# Side-chain changes in a minibinder against an Asp23 family protein

The target is an Asp23 family protein from Actinomycetes, or possibly one domain of it.

Target sequence: MTPRSELTRSLLSVLDGIPGLRPASPAPSPVGGGVPWNLDALAVGIDDDLVEIRVVALALPLPPLLRAAEAALSTALEGTRWNDARLRLVVTDVDDGALAPRSRE

Starting binder sequence: SGIIIKYQEIKKKNYYVVYDEELGVTLIIEKDLKKPNGVYDPRAVDDNGKEYDLPNIYAKTYEEAAEEAKKQIKEILQ

In silico complex, binder last:
Amino acid sequence: MTPRSELTRSLLSVLDGIPGLRPASPAPSPVGGGVPWNLDALAVGIDDDLVEIRVVALALPLPPLLRAAEAALSTALEGTRWNDARLRLVVTDVDDGALAPRSRE
Amino acid sequence: SGIIIKYQEIKKKNYYVVYDEELGVTLIIEKDLKKPNGVYDPRAVDDNGKEYDLPNIYAKTYEEAAEEAKKQIKEILQ
Repeated sequence: MTPRSELTRSLLSVLDGIPGLRPASPAPSPVGGGVPWNLDALAVGIDDDLVEIRVVALALPLPPLLRAAEAALSTALEGTRWNDARLRLVVTDVDDGALAPRSRE
Repeated sequence: SGIIIKYQEIKKKNYYVVYDEELGVTLIIEKDLKKPNGVYDPRAVDDNGKEYDLPNIYAKTYEEAAEEAKKQIKEILQ
């Protein structure tokens, strides 16, 4: 496993621990393409000076979620060659479930 | 050391979502499909998660509806 692939896995694992966010990955093929493929890695871009992670928000409000995500993801960069890279979080969408009016219950 | 967060405005088929950093609110402008064109159902969520229902807004676009919703929520939050 390459260092870049190892970081991608670590970042996705951190993101999985944040229940209000998910990777902005392509939907799996509905035709059941038969190829096992982790499309979540496509949400992560790693360059020498920039780590970009594209996410979908599953809850509001965003600022506390994004601050928590930033802190956790930045920790995953420590001790790697990307320790000094900029971290870019891009919210590409807000899930419809986060936008529906709350019912009184 | 720096983080770049990009989410100022998200347009969906039946929703327009925009964050107002000055007021600390997320505006959610829904197109009310049960009513004539130009009727929008606005809501706001502040940074603490409190929700505000707002009266329906008559406007030509999502962006106009969002500007009116911002005025209403600003009055509420004074």

Every structure here is computed, and every binding outcome is inferred from those structures rather than measured.

## Step 1: K12E

Under K12E, the predicted affinity falls far below that of the starting design, which remains the reference, meaning the best design so far. Binder K12 sits in a loop, forms salt bridges with target D93 and D96, hydrogen bonds to the V94 backbone and rests against L99. The variant cannot be placed reliably on the target, probably because glutamate brings a negative charge to an acidic patch.

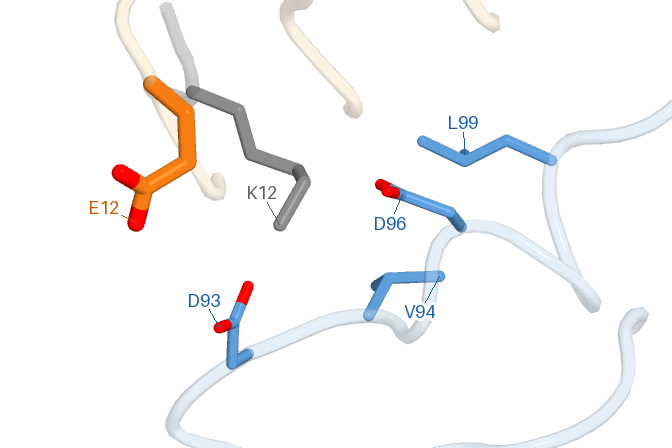
K12E beside target D93, V94, D96 and L99, with the old side chain gray, the new one orange and target residues blue. Each close-up shows one of several predicted models, with close polar atoms joined by dashes; the description keeps to bonds found in a majority of the models.

## Step 2: K6F+I10H+R43I+D47F

The affinity of K6F+I10H+R43I+D47F is estimated to be far lower than that of the reference. Beforehand, binder K6 in strand 1 pairs with the backbone of target L89 and V91, and loop residue I10 touches target D93. Binder R43 in strand 4 bonds to the target L99 backbone, while loop residue D47 only grazes the target. No dependable complex emerges for the variant, so the loss cannot be assigned to one change.

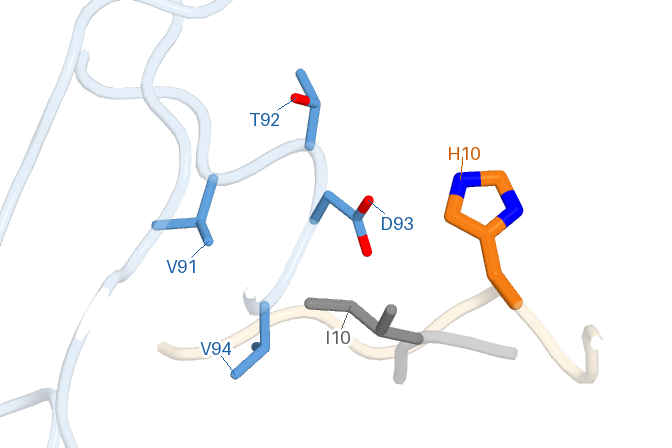
I10H laid onto the earlier design's pose, near target V91, T92, D93 and V94.

## Step 3: I3A

With I3A swapped in, the design is predicted to be a stronger binder and becomes the reference. This loop position still lies against target E70 and L87, and its backbone now hydrogen bonds to E70. Nearby, binder I4 reaches target R86, and binder Q8 gains contact with target V90 and a backbone bond to V91. The smaller side chain may let strand 1 settle more fully along the target's strand.

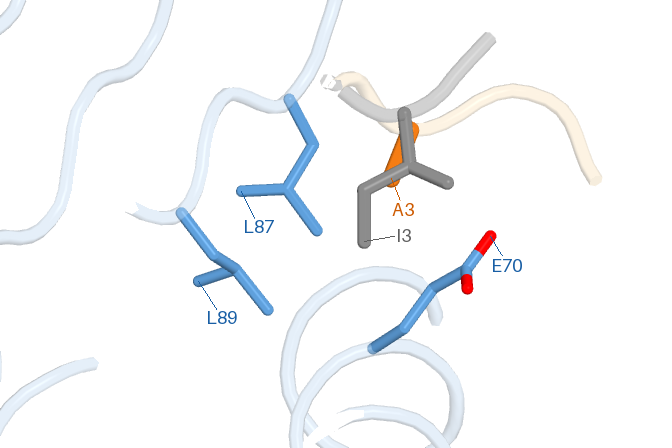
I3A with target E70, L87 and L89.

## Step 4: G2E+Y7S+I10R+D41E

For G2E+Y7S+I10R+D41E, the prediction is greatly reduced binding. In the reference, binder Y7 in strand 1 covers target L62, L66 and V91, and binder I10 lies along target T92, D93 and V94. Binder G2 and D41 make little or no lasting contact. The variant has no well-defined binding mode. Losing the aromatic ring is a plausible cause, but this step does not separate the changes.

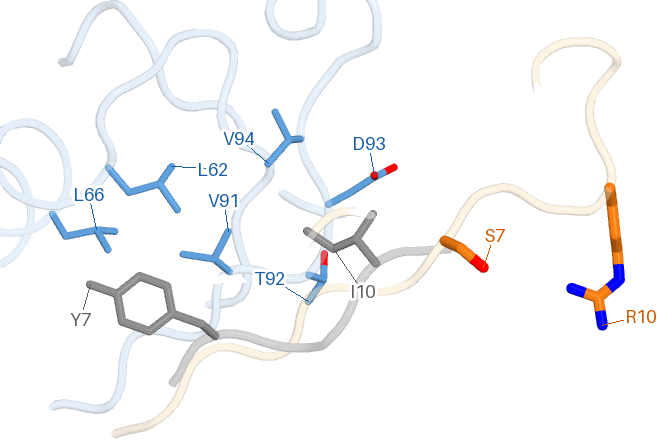
I10R and Y7S laid onto the earlier design's pose, near target L62, L66 and V91 to V94.

## Step 5: G2E

After G2E alone, the binder is expected to hold the target much more loosely than the reference does. The loop glycine only brushes target E70, R86 and L87. Glutamate adds a backbone bond to L87, but the contacts that binder I4 and Q8 acquired in step 3 disappear. Repulsion from target E70 or the loss of glycine's flexibility may shift the strand.

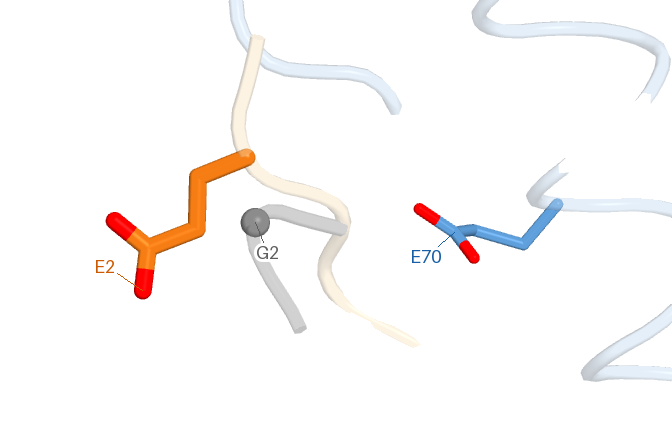
G2E beside target E70.

## Step 6: R43W

The binder with R43W should bind less avidly than the reference. Tryptophan rests on target L99 and R102 but gives up arginine's hydrogen bond to the L99 backbone. Binder K12 and V17 lose touch with target L99, and K12 loses its bond to the target V94 backbone. New hydrogen bonds from binder Y15 to target V94 and D96 apparently do not compensate.

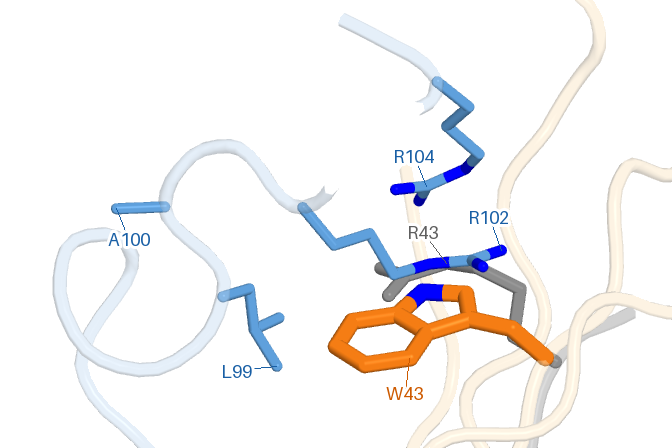
R43W with target L99, A100, R102 and R104.

## Step 7: A3I+Q8L+D41E+D53E

Under A3I+Q8L+D41E+D53E, the modelled affinity drops sharply. Restoring isoleucine at binder position 3 removes the backbone bond to target E70. Leucine at loop position 8 touches target V91 but no longer pairs with its backbone, and binder K6 and Y7 also lose their hold on V91. Positions 41 and 53 make no persistent contact before or after, so frayed strand pairing is the likelier explanation.

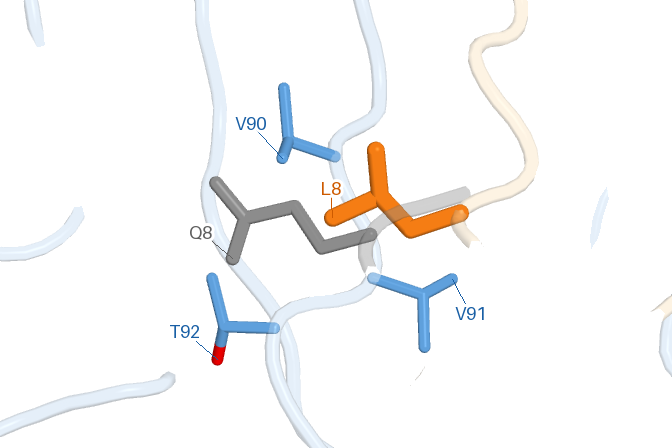
Q8L with target V90, V91 and T92.

## Step 8: K12R

The K12R variant's affinity is estimated to be far lower than that of the reference. Arginine keeps the salt bridge to target D93 but loses the one to D96, the bond to the V94 backbone and the contact with L99. Positive charge alone seems insufficient: lysine's compact amino group may fit where the broad, flat guanidinium group cannot.

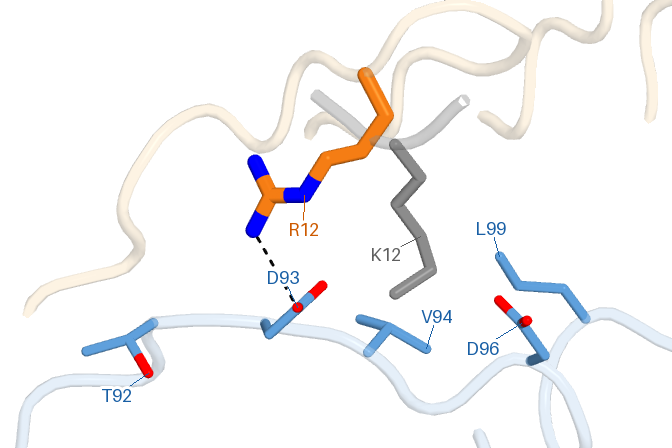
K12R with target T92, D93, V94, D96 and L99.

## Step 9: T26I

Swapping in T26I gives a weaker predicted binder, so the reference still carries only I3A. Either residue at this strand 3 position touches target L60. Elsewhere, binder I5 gains contact with target L89 while binder Y19 loses target P63. These contacts do not clearly explain the decline.

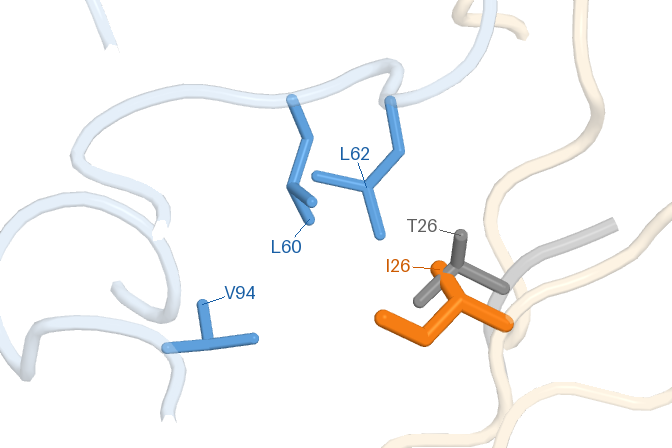
T26I with target L60, L62 and V94.

## Step 10: I4E+K6E

For I4E+K6E, the prediction is enhanced binding, and both changes enter the reference. These strand 1 positions keep their backbone bonds to target L87, L89 and V91. Binder E6 adds a salt bridge to target R88, while binder E4 still touches R88 but no longer R86. Replacing a positive charge with a negative one beside R88 plausibly helps, although neither change is tested alone.

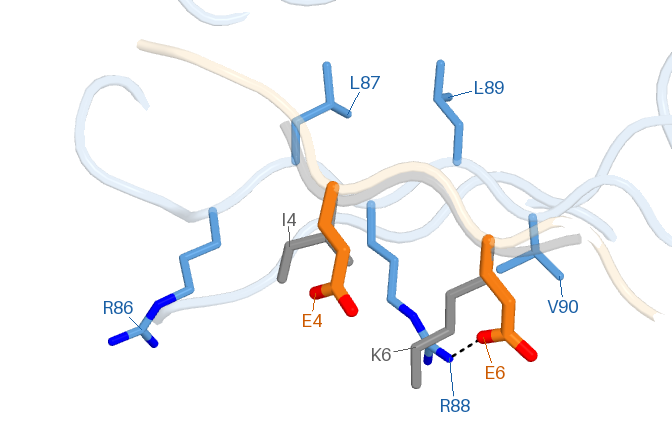
K6E and I4E along target R86, L87, R88, L89 and V90.

## Step 11: E4I+Q8E+E9N+R43W

After E4I+Q8E+E9N+R43W, the binder is predicted to hold the target more tightly, and it becomes the reference. Binder I4 recovers contact with target R86, binder E8 preserves the contacts of Q8, and loop position 9 stays out of lasting contact. Binder W43 lies on target L99 and R102, replacing an arginine that sat near the like charge of target R104. New bonds link binder G2, Y15 and D53 to target R86, D96 and R102, respectively.

R43W alone is unfavorable in step 6, so either its effect depends on the surrounding sequence or the other changes outweigh it.

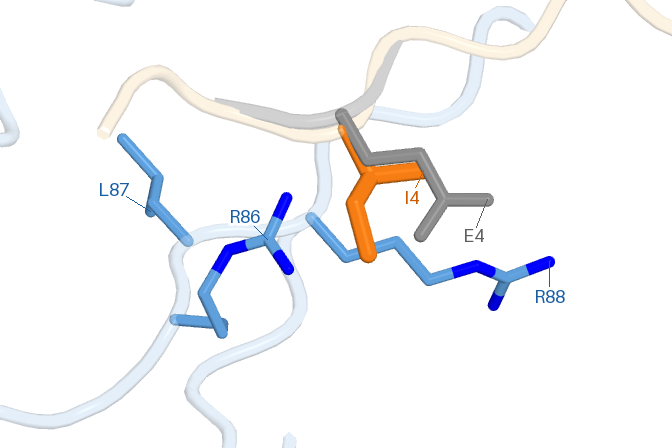
E4I with target R86, L87 and R88.

## Step 12: S1Q+K12H+V17E+E51W

The binder with S1Q+K12H+V17E+E51W should bind far less avidly than the reference. Beforehand, binder K12 bonds to target D93 and V94, and binder V17 in strand 2 leans on V94. Binder E51 in strand 5 meets target R102, and binder S1 skims target R86. The variant's placement is too uncertain to give contacts. A shorter, mostly neutral histidine at position 12 and a charge at the nonpolar position 17 are both plausible causes.

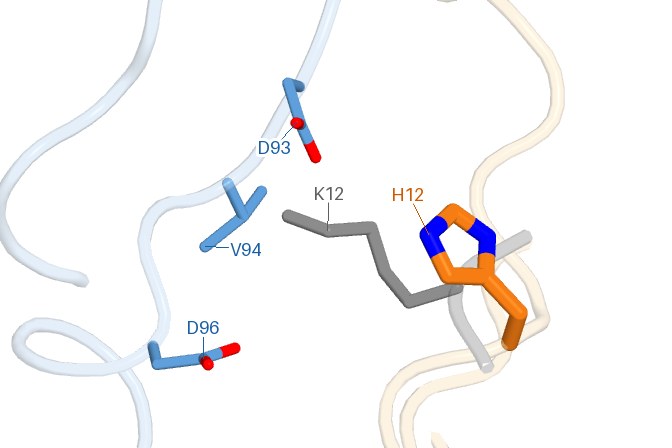
K12H with target D93, V94 and D96.

## Step 13: Y7W+D41Y+D46M+D53E

Under Y7W+D41Y+D46M+D53E, the computed affinity moves steeply downward. Binder W7 retains target L62 and V91 but loses L66. In strand 4, binder Y41 touches target R104 without aspartate's salt bridge, and position 46 remains marginal. In strand 5, D53E moves a salt bridge from target R102 to R104. Binder W43 also leaves target L99. A poorer ring fit and rearranged charge pairs may both contribute, despite some new contacts elsewhere.

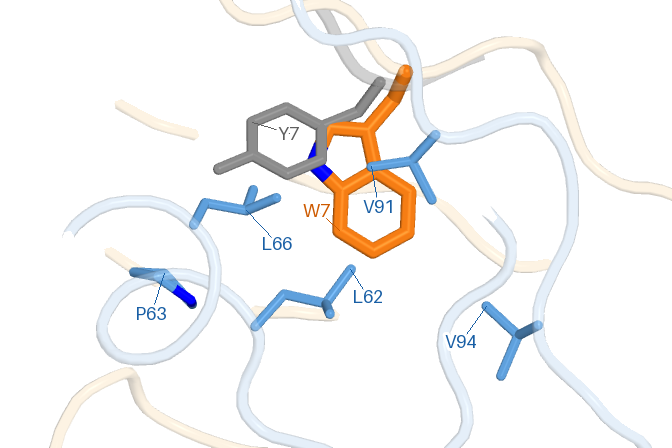
Y7W with target L62, P63, L66, V91 and V94.

## Step 14: I4Y+Y15V

The affinity of I4Y+Y15V is estimated to be far below that of the reference. Binder Y4 maintains the backbone pairing but loses isoleucine's contacts with target R86 and R88. In strand 2, binder Y15 covers target V94 and L99 and hydrogen bonds to D96, whereas the short valine scarcely reaches L99. Both sites lose packing, and their shares of the decline are unresolved.

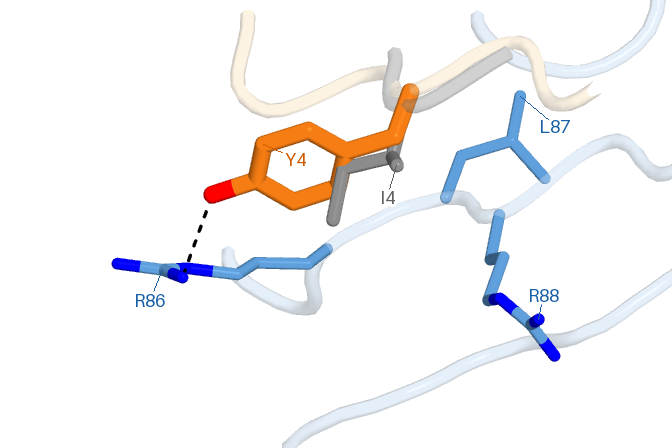
I4Y with target R86, L87 and R88.

## Step 15: Y7S

With Y7S swapped in, the design ends up a much weaker binder in the prediction. Tyrosine spans target L62 and L66 on a helix and V91 on a strand, while serine makes only glancing contact with L62 and V91. The small polar side chain probably leaves this hydrophobic patch uncovered. Both Y7S and G2E from step 4 are therefore costly as single changes.

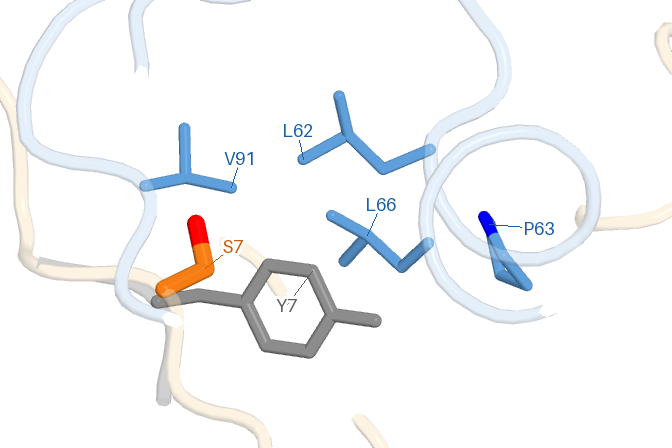
Y7S with target L62, P63, L66 and V91.

## Step 16: W43E

For W43E, the prediction is strongly reduced binding. Glutamate keeps contact with target R102 and adds a salt bridge to it, but loses target L99. The new charge pair apparently cannot replace the indole's nonpolar contact. Both arginine and tryptophan engage L99 in the reference designs, which suggests that reaching it matters at this position.

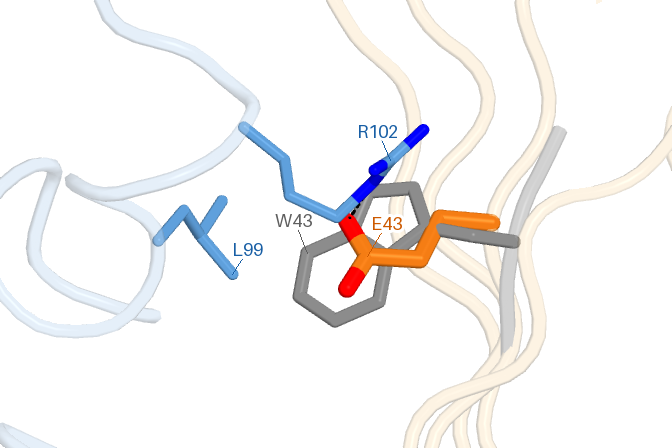
W43E with target L99 and R102.

## Step 17: I4T

After I4T, the binder is expected to hold the target more loosely than the reference does, and the change is not kept. Threonine preserves the backbone bonds to target L87 and L89 but loses contact with R86 and R88. The backbone bond from binder G2 also shifts from target R86 to L87. Both β-branched side chains suit a strand, but isoleucine probably covers the arginines' aliphatic stems better.

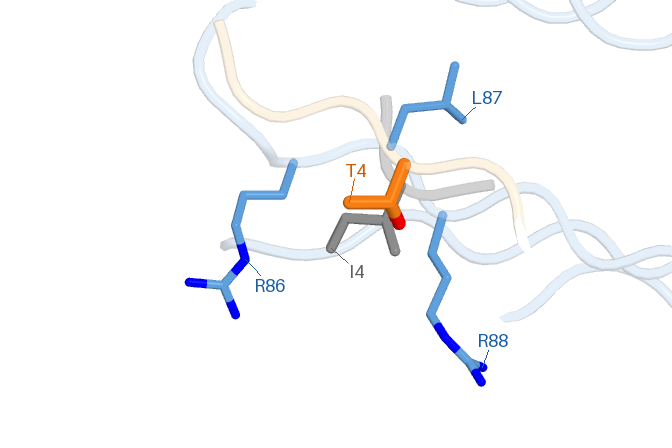
I4T with target R86, L87 and R88.

## Final design

The best design is the reference from step 11, which carries I3A+K6E+Q8E+E9N+R43W. It is predicted to bind far more strongly than the start, and its interface is modelled with confidence.

Final binder sequence: SGAIIEYENIKKKNYYVVYDEELGVTLIIEKDLKKPNGVYDPWAVDDNGKEYDLPNIYAKTYEEAAEEAKKQIKEILQ

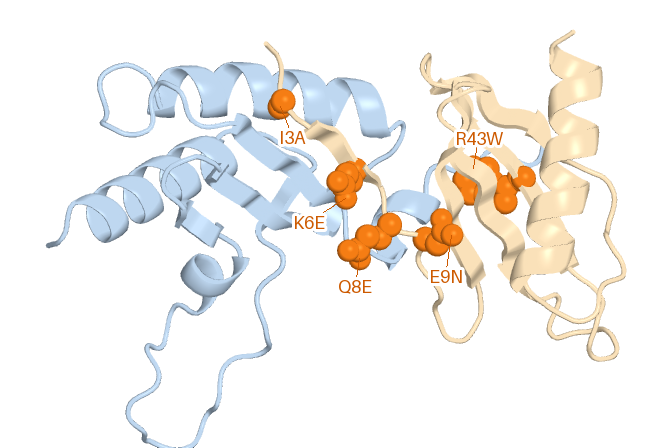
The whole final complex, with the target pale blue, the binder pale orange and side chains that differ from the start as orange spheres.

## What the predictions favor

The predictions favor a binder strand that pairs with the backbone of target L87, L89 and V91, preceded by the small residues G2 and A3. Along it, binder I4 covers target R86 and R88, binder E6 complements the charge of R88, and binder Y7 spans target L62, L66 and V91. Glutamate at position 4 is also accommodated when it arrives with E6.

Farther along, they favor lysine at binder position 12, bonding to target D93 and the V94 backbone. Position 43 is best able to help when it reaches target L99, although tryptophan improves on arginine only alongside other changes. Binder Y15 against target V94, D96 and L99, and binder D41 and D53 opposite target R104 and R102, also appear useful, but that evidence comes from combined changes.

The predictions disfavor glutamate at binder position 2, isoleucine at 3 or 26, threonine at 4, serine at 7, glutamate at 43, and either glutamate or arginine at 12. A new salt bridge appears most useful when it leaves the existing backbone pairing and nonpolar packing intact.